Researcher: The target is the major tail protein of an unclassified Caudoviricetes phage: MARTFRIYNGSDMLKEGASLNVLDDLKPATKYNLFISVVEDGKESAKVAVPEFTTKAATVAVTGVTITPETAEVVVGATTRLTAIVAPVKASNKKVTFSSSDKDVATVGSDGTVSGVATGEATITVTTEDGDKTDTAVIIVAEASAE

The starting binder is an antibody Fv: VH: QVQLQQSDAELVKPGASVKISCKASGYTFTLGLMHWAKQKPEQGLEWIGYIHPKNGKTKYNEKFKGKATLTADKSSSTAYMQLNSLTSEDSAVYFCKRFLYDHWGQGTTLTVSS VL: DIQMTQSPASLSVSVGETVTITCRASENIFGQLAWYQQKQGKSPQLLVYAASNLADGVPSRFSGSGSGTQYSLKINSLQSEDFGSYYCQHYFGLPYTFGGGTRLEIK

Predicted structure:
């Protein structure tokens, strides 16, 4: 005789199974006061309250990111600015990070500010925190005047 | 010494095409972008576009898409701009330039006249 | 596209005076602005880059300033060789647009 567990929201049974499982059908941003009972030998136990919890709000996933401009020129010792636009506009987590393919040529700050370090080319990559979506910009670093 | 030497002034008829050259010397041609600009006395300066000589990649001001075509020949260190379907509105001085360097070509005057 | 509104369009001044030319960008350009001087019949020449950095060989009487959408070129104690046309240009994103220019004339 297998022991089974029942999970309730009020009088409504949400799930029955052999073990405590993750509930997948809960509504977002909703307070739940659930109960659990055990069924053994065809008899159901008294319901025991689950500690109250509230589900998280629905989130909108990131689908992509675009870096602007895709190619930028900067003078050694000067800066330029890259902007990142996360798609869709309604995305819940728009956090991004920037990285440089060659920090001896160009560095990039967390706000997209690129500093020219030495002549050459470097690729700046933006990466979204949600979903690891990427885009790239080429940075061309040159001296203010020819030597 | 860095120089950008442009081709001579052109006098052409409406509907023709012209190809303006910009020969670079005194630096590594493939390092950096070559930009082009148009200047009319009453309308000031307009940015046309650039070419990255290293890979041939171009970007254009939307106003000049279909009008201008930018190319580069790495072996001769020469950038080119072709202007198509010329009208009197294309009469101007055209410059090649390196970005944020004090190196502009001397300018090429284009006159489109009957 | 980012539009650059340059003022004044022309200015008549005397040697020794101080002049300020302004450019307003239609959106933030993060200091990515250059100033050029062009004399009659010549190619433009770079004066200032990154809003405030003087190009090599430019006299210290020239200075650039500004941030965000508002930028200025200042010329202290004008000299006779400073008369001509002045242009700003942003280079933050494509297309790289120029201001309408300022013609600086001798009074």
């Amino acid at each position: 005789m297998a022991r089974t567990f029942r999970i309730y929201n009020g009088s409504d049974m949400l799930k029955e199974g052999a073990s405590l499982n993750v509930l997948d059908d809960l509504k977002p941003a909703t307070k739940y006061n659930l109960f659990i009972s055990v069924v053994e030998d065809g008899k159901e136990s008294a319901k025991v309250a689950v500690p109250e919890f509230t589900t998280k709000a629905a989130t909108v996933a990131v689908t992509g990111v675009t870096i602007t401009p895709e190619t930028a020129e900067v003078v050694v010792g000067a800066t330029t600015r890259l902007t990142a636009i996360v798609a869709p506009v309604k995305a819940s987590n728009k956090k991004v990070t920037f990285s440089s393919s060659d920090k001896d040529v160009a560095t990039v700050g967390s706000d997209g500010t690129v500093s020219g370090v030495a002549t050459g080319e470097a690729t700046i990559t933006v990466t979204t925190e949600d979903g690891d979506k990427t885009d790239t910009a080429v940075i061309i670093v040159a001296e203010a005047s020819a030597e | 010494q860095v120089q950008l030497q442009q081709s001579d002034a052109e006098l052409v008829k409406p509907g023709a095409s012209v190809k303006i050259s910009c020969k670079a010397s005194g630096y590594t041609f493939t390092l950096g972008l070559m930009h082009w600009a148009k200047q009319k006395p009453e309308q000031g300066l307009e940015w046309i576009g650039y070419i990255h000589p290293k890979n041939g990649k171009t970007k254009y001001n939307e106003k000049f898409k279909g009008k201008a075509t930018l190319t580069a020949d790495k072996s001769s260190s020469t950038a080119y701009m072709q202007l198509n379907s010329l009208t009197s509105e294309d009469s101007a001085v055209y410059f090649c330039k390196r970005f944020l360097y004090d190196h502009w070509g001397q300018g090429t005057t284009l006159t489109v006249s009957s | 596209d980012i539009q650059m509104t340059q003022s004044p369009a022309s200015l008549s001044v005397s040697v020794g005076e101080t002049v300020t030319i302004t450019c307003r960008a239609s959106e933030n350009i993060f200091g990515q602005l250059a100033w050029y001087q062009q004399k009659q019949g010549k190619s433009p020449q770079l004066l200032v880059y990154a809003a405030s950095n003087l190009a090599d060989g430019v006299p210290s009487r020239f200075s650039g300033s500004g941030s965000g959408t508002q930028y200025s070129l200042k010329i202290n104690s004008l000299q006779s060789e400073d008369f001509g046309s002045y242009y700003c240009q942003h280079y933050f994103g494509l297309p790289y647009t120029f201001g309408g220019g300022t013609r600086l004339e001798i009074k």

Where does it sit?

Modeller: Across a group of strands and loops, with the heavy chain (HC) around target Glu73 and Ile140 and the light chain (LC) reaching Thr80 and Arg81. Numbering is sequential along each chain, and residues without HC or LC are the target's. Structures and binding outcomes alike are computed, with no experimental support. Each candidate is compared with the template, the best design so far.

Researcher: What do HC Leu33Ala, LC Phe30Tyr and LC Gln32Asn do?

Modeller: HC Leu33 packs against Glu73 and Ile140, and its backbone hydrogen-bonds to Glu73. LC Phe30 rests on Arg81 and Thr83, while LC Gln32 hydrogen-bonds to Thr80. Predicted binding is greatly reduced, and no reliable pose emerges. Alanine may leave a gap beside Ile140, though the substitutions cannot be judged separately.

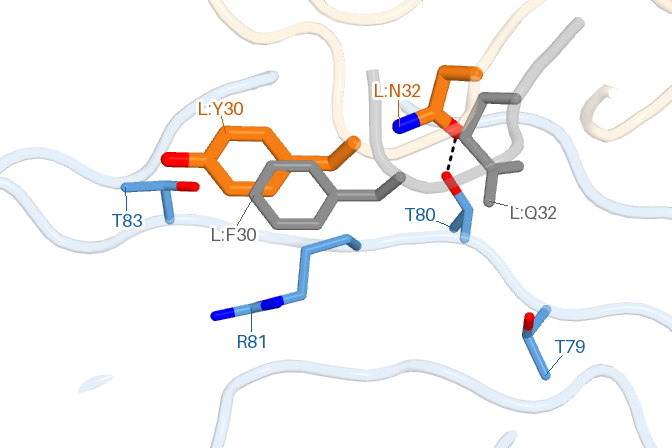
LC Gln32Asn and LC Phe30Tyr near Thr80, Arg81 and Thr83, with old side chains gray, new ones orange and target residues blue. In every panel, a dashed line is a polar contact in that particular model; some don't hold up in repeat predictions, and the text doesn't count them.

Researcher: And LC Asp56Ser with LC Phe92Leu?

Modeller: LC Asp56 hydrogen-bonds to Ser145, and LC Phe92 lies against Thr83. This candidate is predicted to bind more weakly. The serine touches Ser145 without the hydrogen bond, and the leucine shifts to Arg81. Losing either the bond or the ring could be responsible.

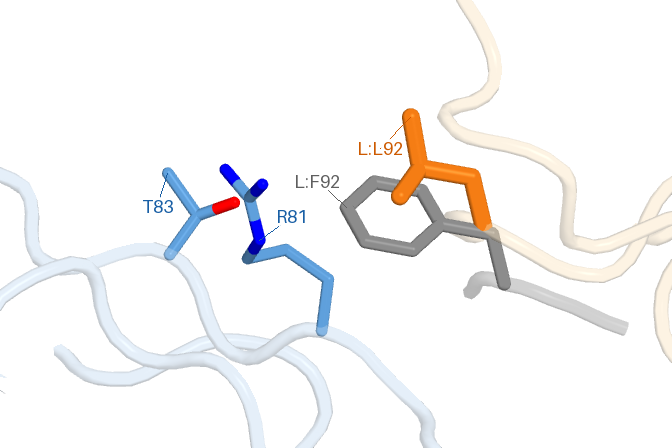
LC Phe92Leu beside Arg81 and Thr83.

Researcher: How about HC Leu33Glu, HC Tyr101Asn and LC Phe92Ile?

Modeller: The old residues contact Glu73 and Ile140, the stretch from Ala142 to Ser145, and Thr83, respectively. The set is predicted to destabilize the complex severely. The antibody adopts another pose, with HC Glu33 hydrogen-bonded to Thr68, HC Asn101 grazing Arg81 and LC Ile92 against Lys94. Repulsion between the new glutamate and Glu73 may contribute.

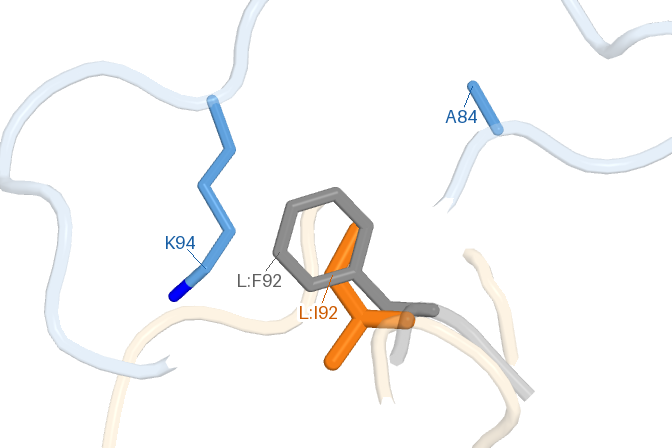
LC Phe92Ile with Ala84 and Lys94, the old binder laid onto the new pose.

Researcher: What happens with HC Leu100Gly and LC Phe92Tyr?

Modeller: HC Leu100 packs against Val75, and LC Phe92 against Thr83. Predicted binding is improved, making this the template. The glycine backbone hydrogen-bonds to Glu73, while the tyrosine rests on Pro69 and hydrogen-bonds to the Arg81 backbone. HC Phe99 also gains Val74 and LC Tyr96 bonds to Glu73, although HC Tyr101 leaves Ala142. Glycine may let the loop settle closer, and tyrosine adds a polar tip to the ring; either could help.

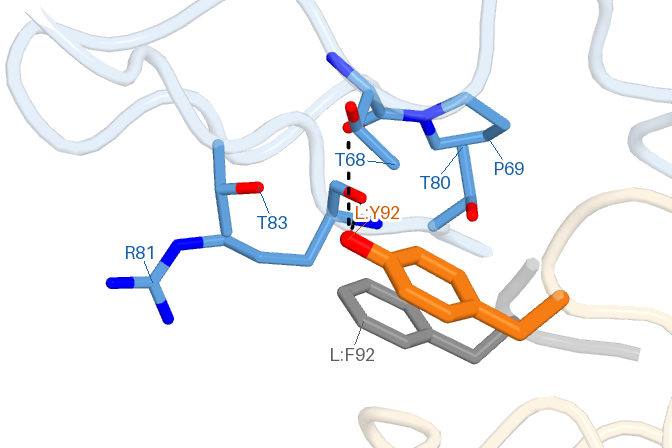
LC Phe92Tyr among Thr68, Pro69, Thr80, Arg81 and Thr83.

Researcher: What of HC His52Trp, HC Tyr101Val and LC Gly93Arg?

Modeller: In the template, HC His52 hydrogen-bonds to Glu121, HC Tyr101 leans on Val75 and LC Gly93 brushes Pro69. The candidate is predicted to bind more tightly, so all three carry forward. Tryptophan spreads over Glu121, Val138 and Ile140, and nearby HC Lys54 gains a salt bridge to Glu121. Valine makes a backbone-to-backbone hydrogen bond with Glu143 and packs on Ser145 and Ala146. The arginine only skims the target, so broader hydrophobic cover and the backbone pairing seem the likelier causes.

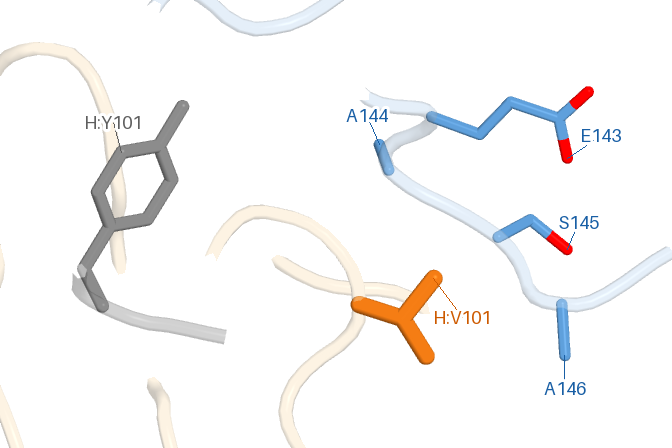
HC Tyr101Val beside Glu143 through Ala146, the old binder laid onto the new pose.

Researcher: Take HC Lys57Glu, LC Gln32Asn and LC Leu94Val.

Modeller: Only LC Gln32 has steady contacts, touching Thr80 and hydrogen-bonding to the Thr79 backbone. Together they are predicted to be beneficial, and the candidate becomes the template. The shorter asparagine hydrogen-bonds to Thr80, while the other two still make no lasting contact. That exchange does not clearly explain the gain, but it suggests asparagine was not the main problem in the first candidate.

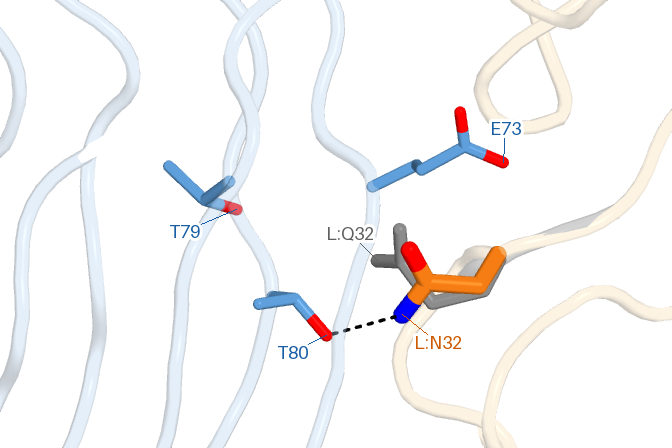
LC Gln32Asn with Glu73, Thr79 and Thr80.

Researcher: How do HC Tyr50Gln, HC Lys59Arg and LC Tyr92Gln fare?

Modeller: HC Tyr50 grazes Thr71, HC Lys59 forms a salt bridge with Glu70, and LC Tyr92 links Pro69 and the Arg81 backbone. They are predicted to be strongly deleterious. The HC replacements keep their contacts, but LC Gln92 bonds to Thr83 instead, and HC Phe99 loses Val74, Val75 and Ala142. The LC tyrosine may help seat the whole interface.

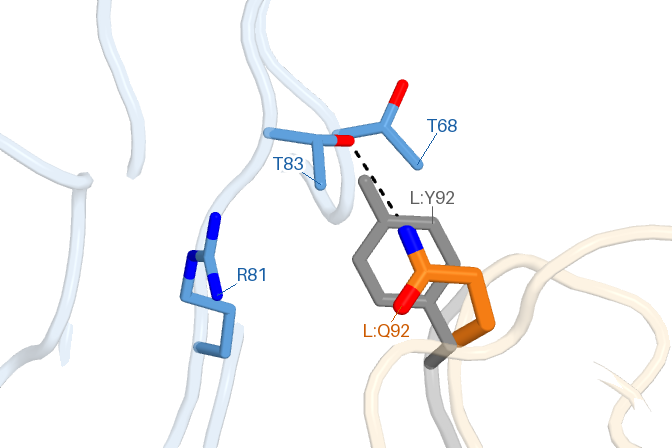
LC Tyr92Gln with Thr68, Arg81 and Thr83, the old binder laid onto the new pose.

Researcher: And LC Tyr91Asn with LC Tyr96Ser?

Modeller: These tyrosines only brush Glu73 and Thr71, respectively. Predicted binding is essentially unchanged, and the template stays. The asparagine hydrogen-bonds to Glu73, and the serine has no steady partner. Both rings seem dispensable here, unless the new bond offsets their loss.

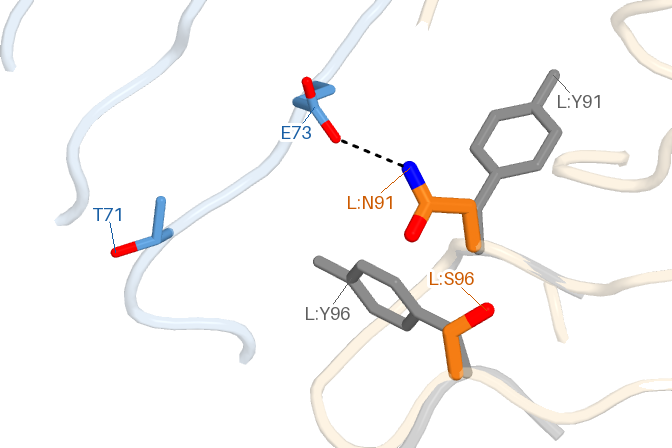
LC Tyr91Asn and LC Tyr96Ser near Thr71 and Glu73.

Researcher: What about HC Leu33Lys, HC Phe99Asn and HC Gly100Asp?

Modeller: HC Leu33 sits on Glu73 and Ile140, HC Phe99 covers Glu73, Val74, Val75 and Ala142, and HC Gly100 lightly touches Val75 and Ala142 through Ala144. This candidate is predicted to bind far more weakly, with no dependable pose. Polar and charged groups probably suit this largely hydrophobic patch poorly, even though lysine could in principle pair with Glu73.

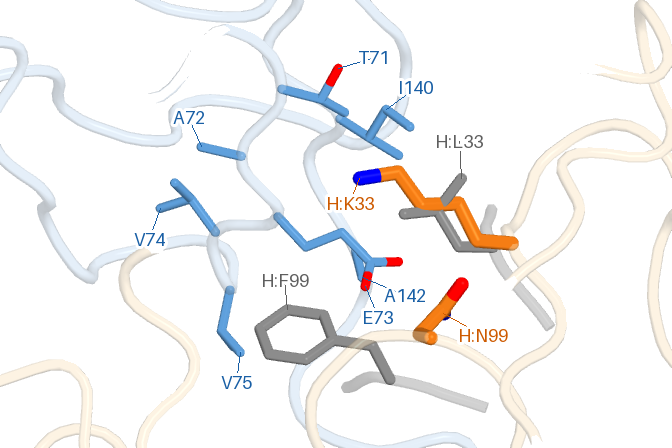
HC Phe99Asn and HC Leu33Lys near Glu73, Val75 and Ile140, the variant laid onto the template's pose.

Researcher: Consider HC Lys54Arg, LC Phe30Trp and LC Tyr49Leu.

Modeller: HC Lys54 pairs with Glu121, LC Phe30 rests on Arg81, and LC Tyr49 packs against Val75 and Ala144. The combination is predicted to be neutral and is not kept. Each replacement retains those partners, though HC Val101 loses Ser145. Preserving positive charge or nonpolar surface appears sufficient at these positions.

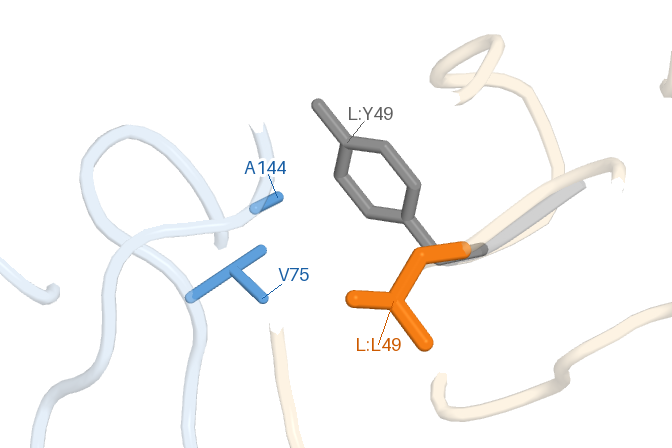
LC Tyr49Leu against Val75 and Ala144.

Researcher: What comes of HC Gly32Asp, HC Leu33Phe and LC Tyr92Lys?

Modeller: HC Gly32 skims Glu73 and Ile140, where HC Leu33 packs, and LC Tyr92 contacts Pro69 and Arg81. Predicted binding is sharply reduced, and the model finds no convincing pose. Aspartate near Glu73 and lysine near Arg81 could both meet repulsion, and phenylalanine may fit the leucine's space badly.

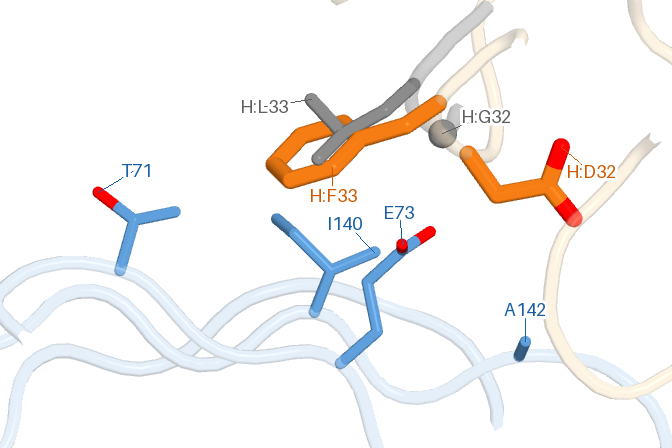
HC Leu33Phe and HC Gly32Asp near Thr71, Glu73, Ile140 and Ala142.

Researcher: And HC Phe99His with LC Ala50Tyr?

Modeller: HC Phe99 spans Glu73 through Val75 and Ala142, whereas LC Ala50 just reaches Ala78. The pair is predicted to destabilize the complex. Histidine hydrogen-bonds to Glu73 and keeps Ala142 but loses both valines. Tyrosine packs on Ala78 and hydrogen-bonds to Thr79, while HC Val101 loses its Glu143 backbone bond and Ser145 contact. The new hydrogen bonds apparently do not repay those losses.

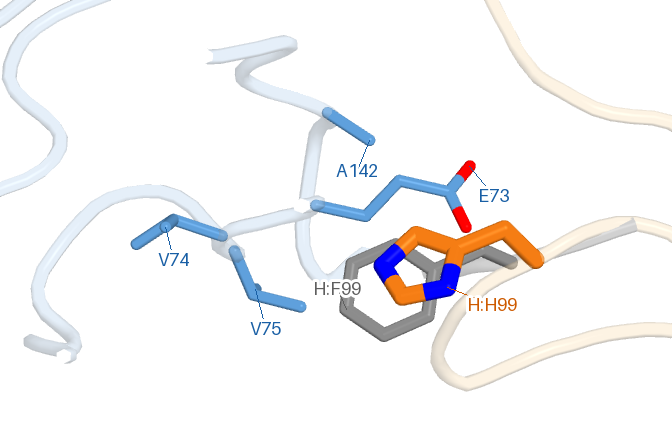
HC Phe99His among Glu73, Val74, Val75 and Ala142.

Researcher: How about HC Tyr50Asp, HC Trp52Tyr and LC Tyr96Leu?

Modeller: HC Tyr50 and LC Tyr96 both graze Thr71, and HC Trp52 covers Glu121, Val138 and Ile140. Predicted binding is about the same, so the template stands. The aspartate and leucine have no steady contacts. HC Tyr52 gives up Val138 but keeps Ile140 and hydrogen-bonds to Glu121, perhaps an even trade, while HC Lys54 stops packing on Glu121.

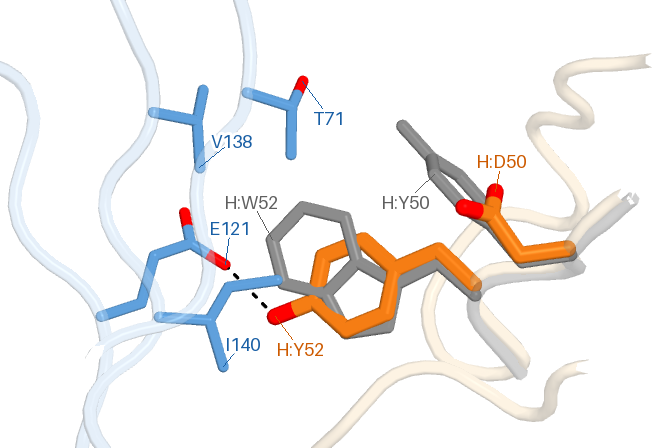
HC Trp52Tyr and HC Tyr50Asp with Thr71, Glu121, Val138 and Ile140.

Researcher: What do HC Leu33Asn and HC Phe99Arg do?

Modeller: Both old residues flank Glu73, with the leucine reaching Ile140 and the phenylalanine reaching Val74, Val75 and Ala142. These substitutions are predicted to be highly deleterious, leaving no trustworthy pose. Polar partners for Glu73 probably cannot replace the hydrophobic packing around it.

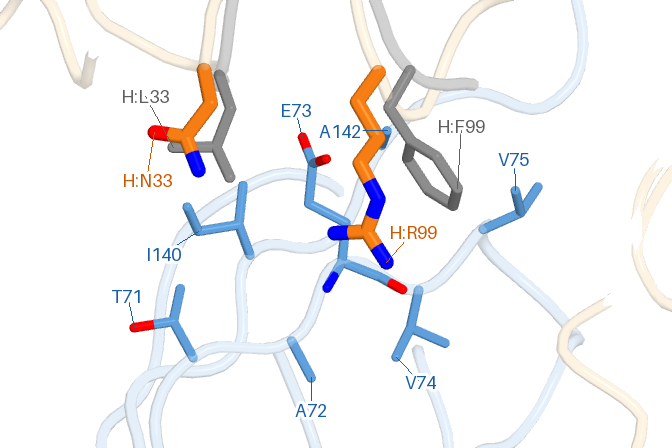
HC Phe99Arg and HC Leu33Asn near Glu73, Val75 and Ile140, the variant laid onto the template's pose.

Researcher: Which design comes out best?

Modeller: The template carrying HC His52Trp, HC Lys57Glu, HC Leu100Gly and HC Tyr101Val, plus LC Gln32Asn, LC Phe92Tyr, LC Gly93Arg and LC Leu94Val. It is predicted to bind far more tightly than the start, with a confidently modelled interface: VH: QVQLQQSDAELVKPGASVKISCKASGYTFTLGLMHWAKQKPEQGLEWIGYIWPKNGETKYNEKFKGKATLTADKSSSTAYMQLNSLTSEDSAVYFCKRFGVDHWGQGTTLTVSS VL: DIQMTQSPASLSVSVGETVTITCRASENIFGNLAWYQQKQGKSPQLLVYAASNLADGVPSRFSGSGSGTQYSLKINSLQSEDFGSYYCQHYYRVPYTFGGGTRLEIK

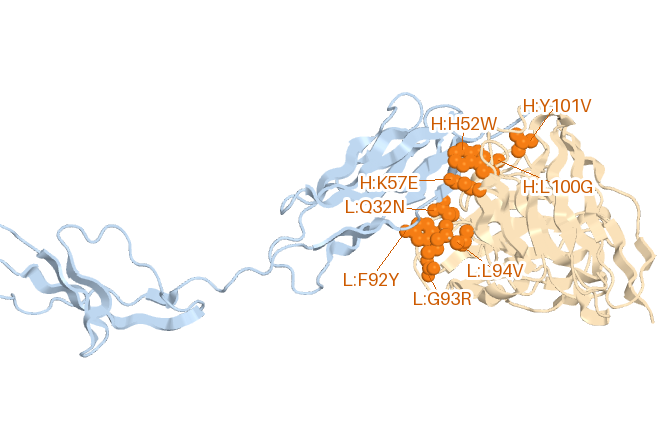
The whole final complex, target pale blue and binder pale orange, with side chains that differ from the start as orange spheres.

Researcher: So what does this target want?

Modeller: The predictions favor hydrophobic packing around Glu73, from HC Leu33 on Ile140 and HC Phe99 on Val74, Val75 and Ala142, with HC His35 hydrogen-bonding to the glutamate. They also favor LC Tyr92 between Pro69 and Arg81, tryptophan or tyrosine at HC 52 over Ile140, and compact HC Gly100 and HC Val101, the latter pairing with the Glu143 backbone.

Around that core, the best design has positive charges at HC 54 and HC 59 facing Glu121 and Glu70, hydrogen bonds from LC Asn32 and LC Asp56 to Thr80 and Ser145, and nonpolar surface at LC 30 and LC 49. HC 50, LC 91 and LC 96 appear tolerant.

Every candidate that replaces HC Leu33, HC Phe99 or the ring at LC 92 is predicted to bind more weakly, though always alongside other substitutions. The predictions therefore argue against resizing that leucine, removing that ring, or trading the hydrophobic core for polar or charged side chains.